The target is a GST C-terminal domain-containing protein from Cyclorrhapha.

Target sequence: MGAPLEESKKSKLNEALYWLESMLKGRTWLAAEHFTIADLTCGVTVSQIEAFEFDLRSYPKVRDWLQRFKDELEPYGYQEINQSGAEVLAEMFKAKLLK

Starting minibinder sequence: SFSFFFKKSNEIAFEIIKKYKEEHPGDKEVEAAYQFAEALVNGDEEKLKELLKDPEIAKNAEKYLKFIYILSYN

Predicted complex (target, then binder):
């Protein structure tokens, strides 16, 4: 599975996650001292990156923030939505529809 | 390209904010987040442009837009 397309996608994921890690330096949430649309939209996206089993070990602030995101949204059905997203992503991996 | 990935992510975000809005009636920031997420799901570029004229919405959305730009534009 060492296709050039996969490597390019890994590079973009690492670039984006690195940027996100730097934005969380000294912060609980991305845009304010409270949960905002920035956390919602980025958090859903990073949660799906995690569902791909992408390695997040190099981004400890992102990992901590992602857990806070999950805890914040648990009352609103985050686990059901995350499982649905994981199912769709598994089908995309099988069909190689990620571009 | 992550285009299908972002479409699914936007749908998930919209479902979450719908539930979140029900628990926060009258919250202007939550209403703005709802409208932003709705516009993302619908691909409604005109609505997104209108929403981003509000400096508070633009400020809060900036980090998301930059994050998505890094992931998708190249």
């Amino acid at each position: 599975m060492g296709a050039p397309l996969e490597e390019s996608k890994k590079s973009k994921l690492n670039e984006a996650l690195y940027w996100l890690e730097s934005m969380l330096k000294g912060r609980t949430w991305l845009a304010a001292e409270h949960f905002t649309i920035a956390d919602l939209t980025c958090g859903v996206t990073v949660s799906q990156i995690e569902a791909f089993e992408f390695d997040l070990r190099s981004y400890p602030k992102v990992r901590d923030w992602l857990q806070r995101f999950k805890d914040e949204l648990e009352p609103y059905g985050y686990q059901e939505i995350n499982q649905s997203g994981a199912e769709v992503l598994a089908e995309m991996f099988k069909a190689k529809l990620l571009k | 390209s992550f285009s299908f990935f972002f479409k699914k992510s936007n749908e998930i975000a919209f479902e979450i904010i719908k539930k979140y809005k029900e628990e926060h009636p009258g919250d202007k920031e939550v209403e703005a987040a709802y409208q932003f997420a709705e516009a993302l799901v619908n691909g409604d570029e005109e609505k997104l442009k209108e929403l981003l004229k509000d400096p508070e919405i633009a400020k809060n959305a900036e980090k998301y837009l930059k994050f998505i730009y890094i992931l998708s534009y190249n």

All structures and effects on binding described here were computed, and none was measured.

The first variant, K8V+I16Y+F67Y, changed three contact residues of the binder. In helix 1, K8 had rested against the target's V88, and I16 against its L40, L73, Y78 and I81. In helix 4, F67 had lain among target residues A16, W19, L20, C42, T45 and V46. Computed binding fell sharply, and the model could not place the binder reliably. Either tyrosine may have brought too much bulk and polarity into a hydrophobic site, but the three effects could not be separated.

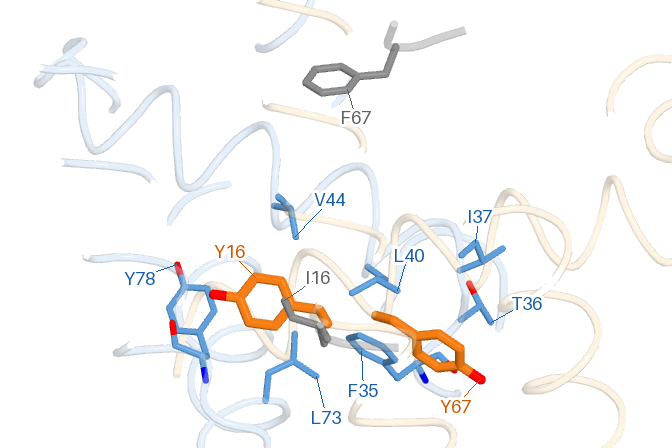
F67Y and I16Y, with the variant laid onto the earlier pose near target residues L40, L73 and Y78; old side chains are gray, new ones orange and target residues blue. Dashes in these pictures mark polar contacts in a single prediction; the text counts only contacts that most of the models share.

L71A shortened a helix 4 leucine that packed against the target's L13 and A16. This variant was far less likely to bind, by the model, and its position on the target became uncertain. Alanine probably could not reach across the space that leucine had filled, leaving a hydrophobic patch uncovered.

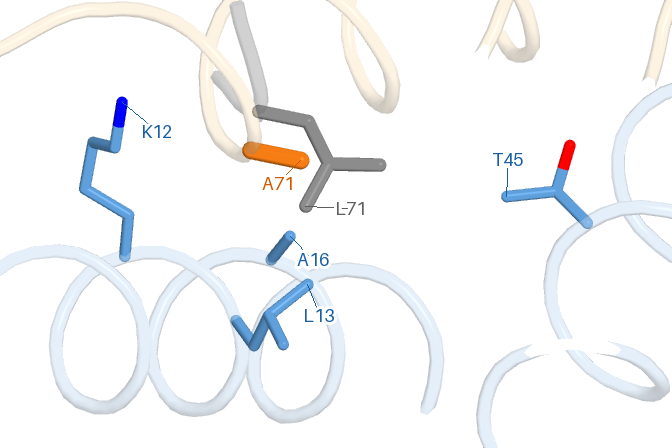
L71A beside target residues L13 and A16.

A13Y enlarged a helix 1 residue that only grazed the target's L40 and V44. Computed binding dropped steeply, with no dependable arrangement of the two chains. A light contact need not mean spare room, and the alanine may have occupied a gap too narrow for a ring.

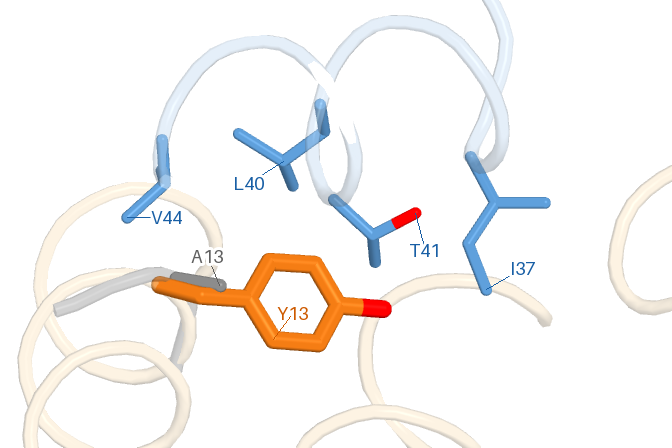
A13Y with target residues L40, T41 and V44.

E29K reversed the charge of a helix 2 residue that was hydrogen-bonded to the target's H34. Predicted binding stayed about level, and the starting design remained the current lead. The lysine merely brushed H34, which suggested that the original hydrogen bond had contributed little.

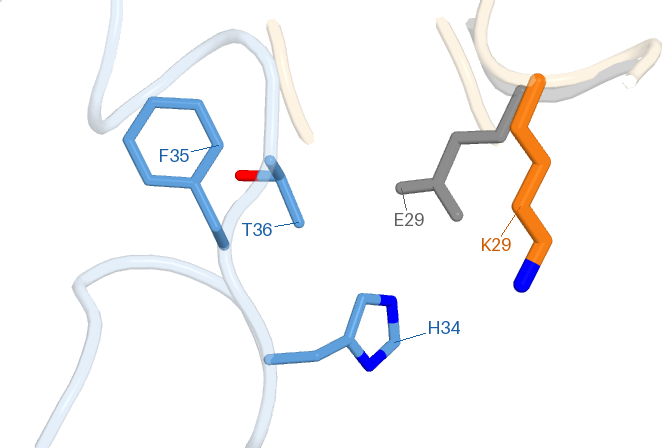
E29K near target residues H34, F35 and T36.

Y64Q+I70F altered two positions in helix 4, where Y64 had packed against the target's T41 and C42, and I70 against its E15, A16 and W19. The model rated the pair less likely to bind and gave it no trustworthy pose. Removing one ring could have cost contact surface, and adding the other could have caused crowding, but this variant could not distinguish the two.

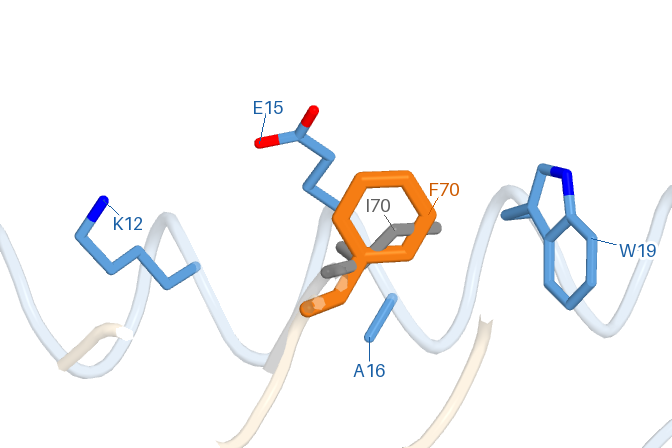
I70F beside target residues E15, A16 and W19.

I16L swapped isomers at the helix 1 position that met the target's L40, L73, Y78 and I81. Computed binding went up, and the variant became the current lead. Leucine kept L40, Y78 and I81 but gave up L73, while the binder's K8 gained a contact with the target's G85. Because leucine branches farther from the backbone and suits helices better than isoleucine, it may have let helix 1 settle more comfortably.

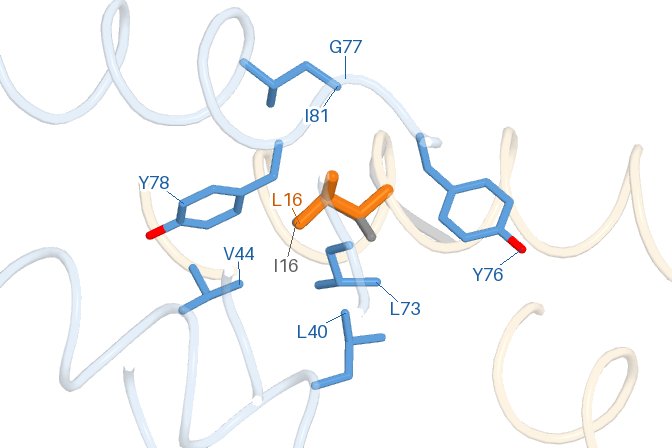
I16L among target residues L40, L73, Y78 and I81.

K59I replaced a helix 4 lysine that lay just within reach of the target's A31. The change made binding less likely, by the model. Isoleucine found no lasting partner, the binder's I12 lost the target's I81, and the binder's K63 lost both its packing on M23 and its hydrogen bond to the L30 backbone. These scattered losses suggested a shift in how the binder sat, although the contacts did not reveal its cause.

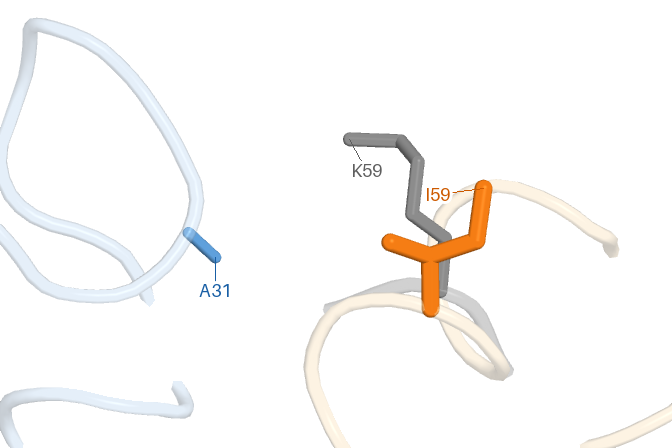
K59I near target residue A31.

F67I removed the binder's aromatic ring from the site lined by the target's A16, W19, L20, C42, T45 and V46. Computed binding went down heavily, and no clear binding mode emerged. Hydrophobicity alone was evidently insufficient: the shorter, branched isoleucine probably could not fill a space that suited a flat ring.

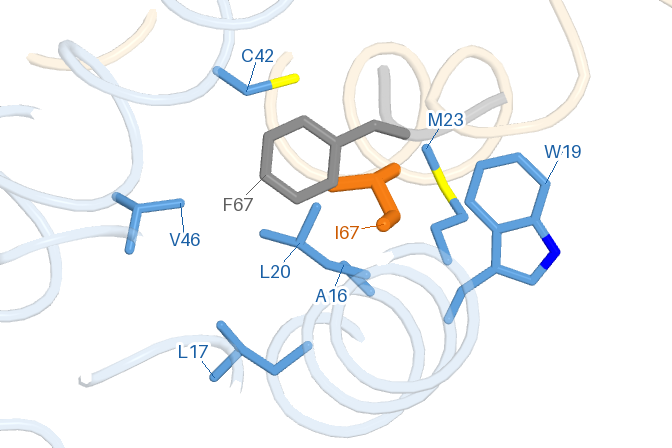
F67I among target residues A16, W19, L20, C42 and V46.

K19E+F67M combined a different substitution at that site with a charge reversal in helix 1, where K19 had packed against the target's Y76 and I81. The variant was much less likely to bind, by the model, which could not settle on a placement. Flexible methionine may have been another poor substitute for the ring, though the glutamate could also have been responsible.

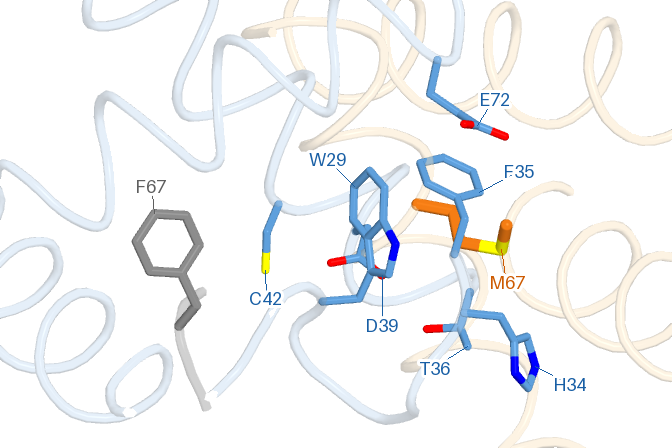
F67M, with the variant laid onto the earlier pose and target residues including F35, T36, D39 and C42 shown.

I70Y put a phenolic ring in place of the binder isoleucine that rested on the target's E15, A16 and W19. A large fall in computed binding followed, and the docking was unresolved. Together with the earlier variant containing I70F, this suggested that the surface beside W19 accommodated a compact aliphatic group better than an aromatic one.

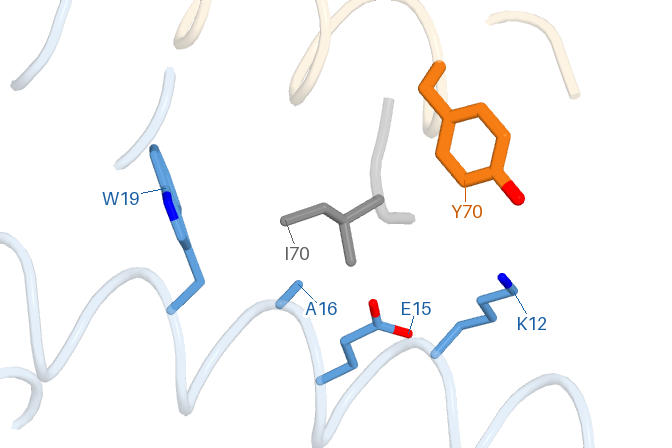
I70Y, with the variant laid onto the earlier pose beside target residues E15, A16 and W19.

Y64Q was next made alone, removing the binder tyrosine that covered the target's T41 and C42. Computed binding declined. Glutamine packed against T41 and formed a hydrogen bond with it, but no longer reached C42. Elsewhere, the binder's K8 touched the target's V88 and its S9 hydrogen-bonded to Q48, while its F5 lost F52. The new polar contacts apparently did not compensate for the ring's broad surface.

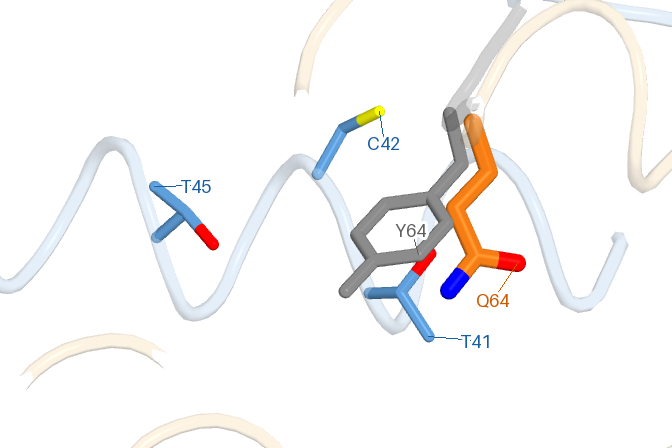
Y64Q with target residues T41, C42 and T45.

L16I+N60Q+F67I restored the original isoleucine where the binder's L16 met the target's L40, Y78 and I81. It also lengthened N60, a helix 4 residue touching the target's T36, and again took the ring out of the site around W19 and C42. By the model, binding became far less likely, and no credible complex formed. F67I had done comparable damage alone, so the result said little about N60Q.

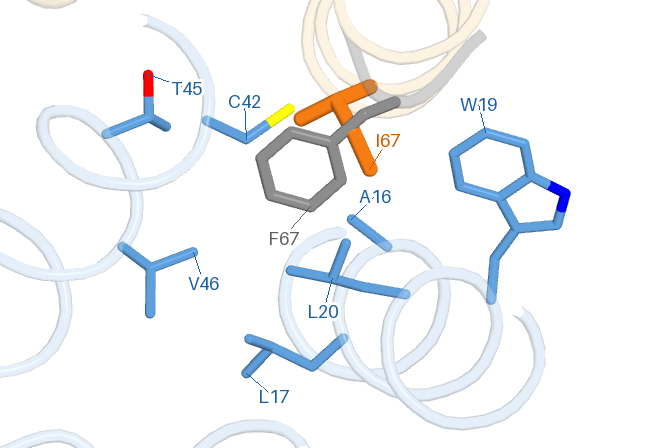
F67I surrounded by target residues A16, W19, L20, C42, T45 and V46.

Y20M replaced a helix 1 tyrosine that packed against the target's L73 and Y76. Computed binding rose markedly, making this variant the current lead. Methionine kept both partners and also reached the target's F35. The binder's H24 gained a hydrogen bond to Y76, while its K19 lost I81. A slender, flexible side chain probably fitted between these hydrophobic groups more easily than a rigid ring with a polar tip.

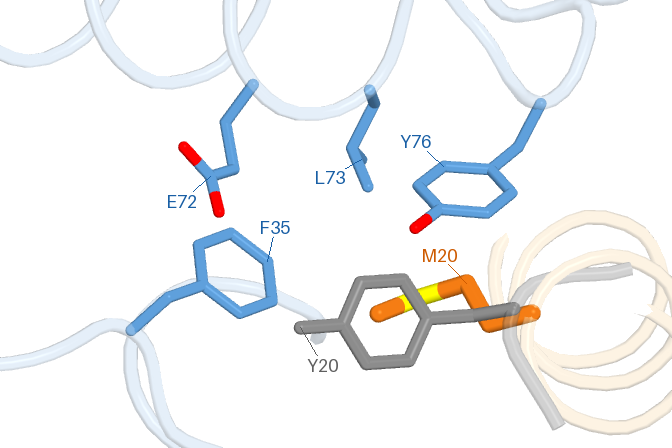
Y20M among target residues F35, L73 and Y76.

A33M+N60Q lengthened two binder side chains: A33 in helix 2, which touched the target's I37, and N60, which touched its T36. The pair was more likely to bind, by the model, and was carried forward. Methionine spread across F35, T36 and I37, glutamine reached T36 and I37, and the binder's F36 gained the target's T41. Fuller coverage of this stretch was the likely benefit, though neither mutation could be credited separately.

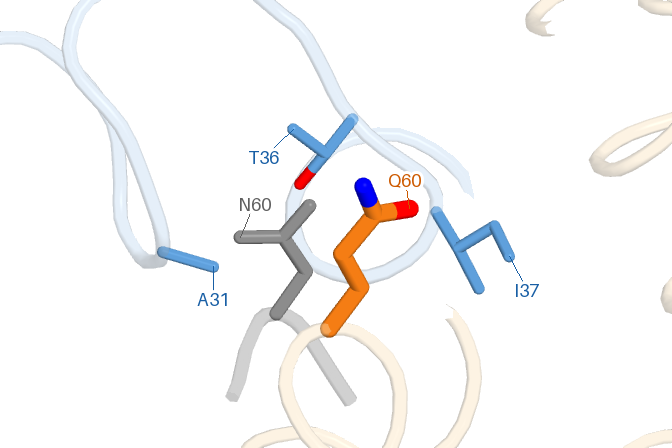
N60Q beside target residues A31, T36 and I37.

S9N+Y73H changed a helix 1 serine in light contact with the target's V44, T45 and Q48, along with a binder loop tyrosine that made a backbone hydrogen bond with the target's K12. Computed binding hardly moved, and the current lead was retained. Asparagine packed against V44 and Q48, but histidine only skimmed K12, and the binder's F2 lost the target's L13. The gains and losses may have cancelled, or all may have been minor.

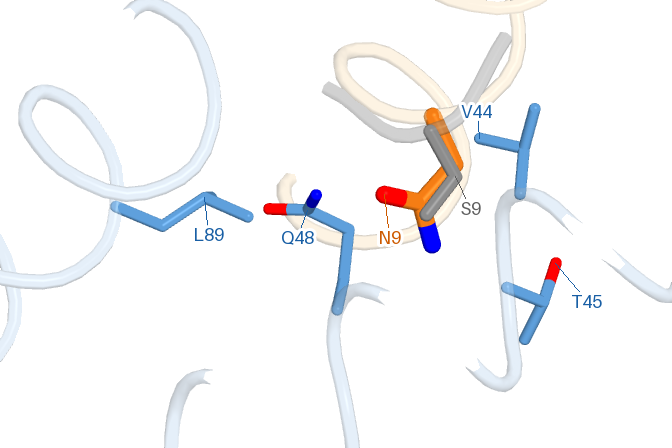
S9N with target residues V44, T45 and Q48.

K8V+S9N+E29N revisited three binder positions. K8 now lay loosely near the target's Q48, G85 and L89, S9 near its V44, T45 and Q48, and E29 was still hydrogen-bonded to its H34. Computed binding increased, and this variant became the current lead. Valine packed on G85 and L89, N9 packed on V44 and Q48, and N29 hydrogen-bonded to the F35 backbone. The binder's F4, I12 and K19 gained the target's V88, G85 and I81, respectively, while its F2 lost L13. Helix 1 plausibly sat closer, with valine covering the surface left open by glycine's lack of a side chain, but no mutation was isolated. The result also suggested that K8V had not caused the first variant's steep fall.

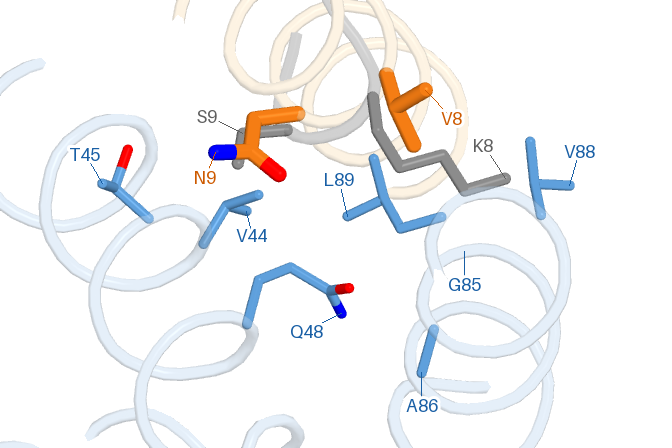
K8V and S9N facing target residues V44, Q48, G85 and L89.

That variant was the best overall, carrying K8V+S9N+I16L+Y20M+E29N+A33M+N60Q. By the model, it was far more likely to bind than the starting design, and its interface was predicted with confidence.

Final sequence: SFSFFFKVNNEIAFELIKKMKEEHPGDKNVEAMYQFAEALVNGDEEKLKELLKDPEIAKQAEKYLKFIYILSYN

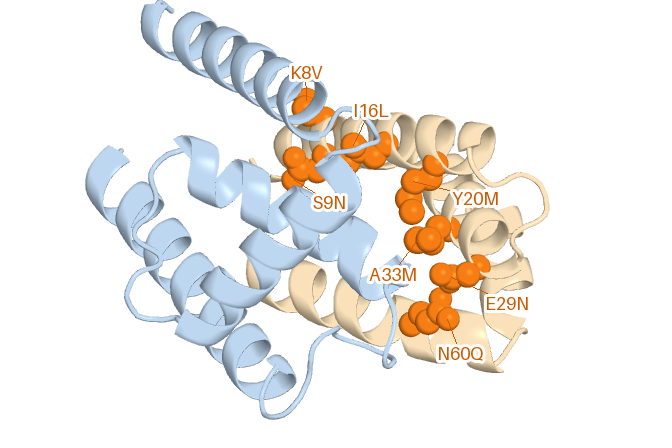
The whole final complex, with the target in pale blue, the binder in pale orange and side chains that differ from the start as orange spheres.

For this target, the predictions favored a largely hydrophobic interface carried by binder helices 1 and 4. In helix 4, they favored keeping phenylalanine at 67 in the site around the target's W19, L20 and C42, tyrosine at 64 over T41 and C42, isoleucine at 70 beside W19, and leucine at 71 against L13 and A16. In helix 1, they favored a small residue at 13, leucine at 16 against Y78 and I81, and flexible methionine at 20 beside Y76, the largest single predicted gain. The binder's F4 and F5 covered the region around the target's L89 but were never varied.

Further predicted gains came only in combinations: methionine at binder position 33 with glutamine at 60 around the target's T36 and I37, and valine at 8 with asparagines at 9 and 29. The predictions argued against tyrosine at 13 or 70, shortening L71, replacing K59 with isoleucine, and giving up the rings at 64 or 67, even for a new hydrogen bond or another hydrophobic side chain.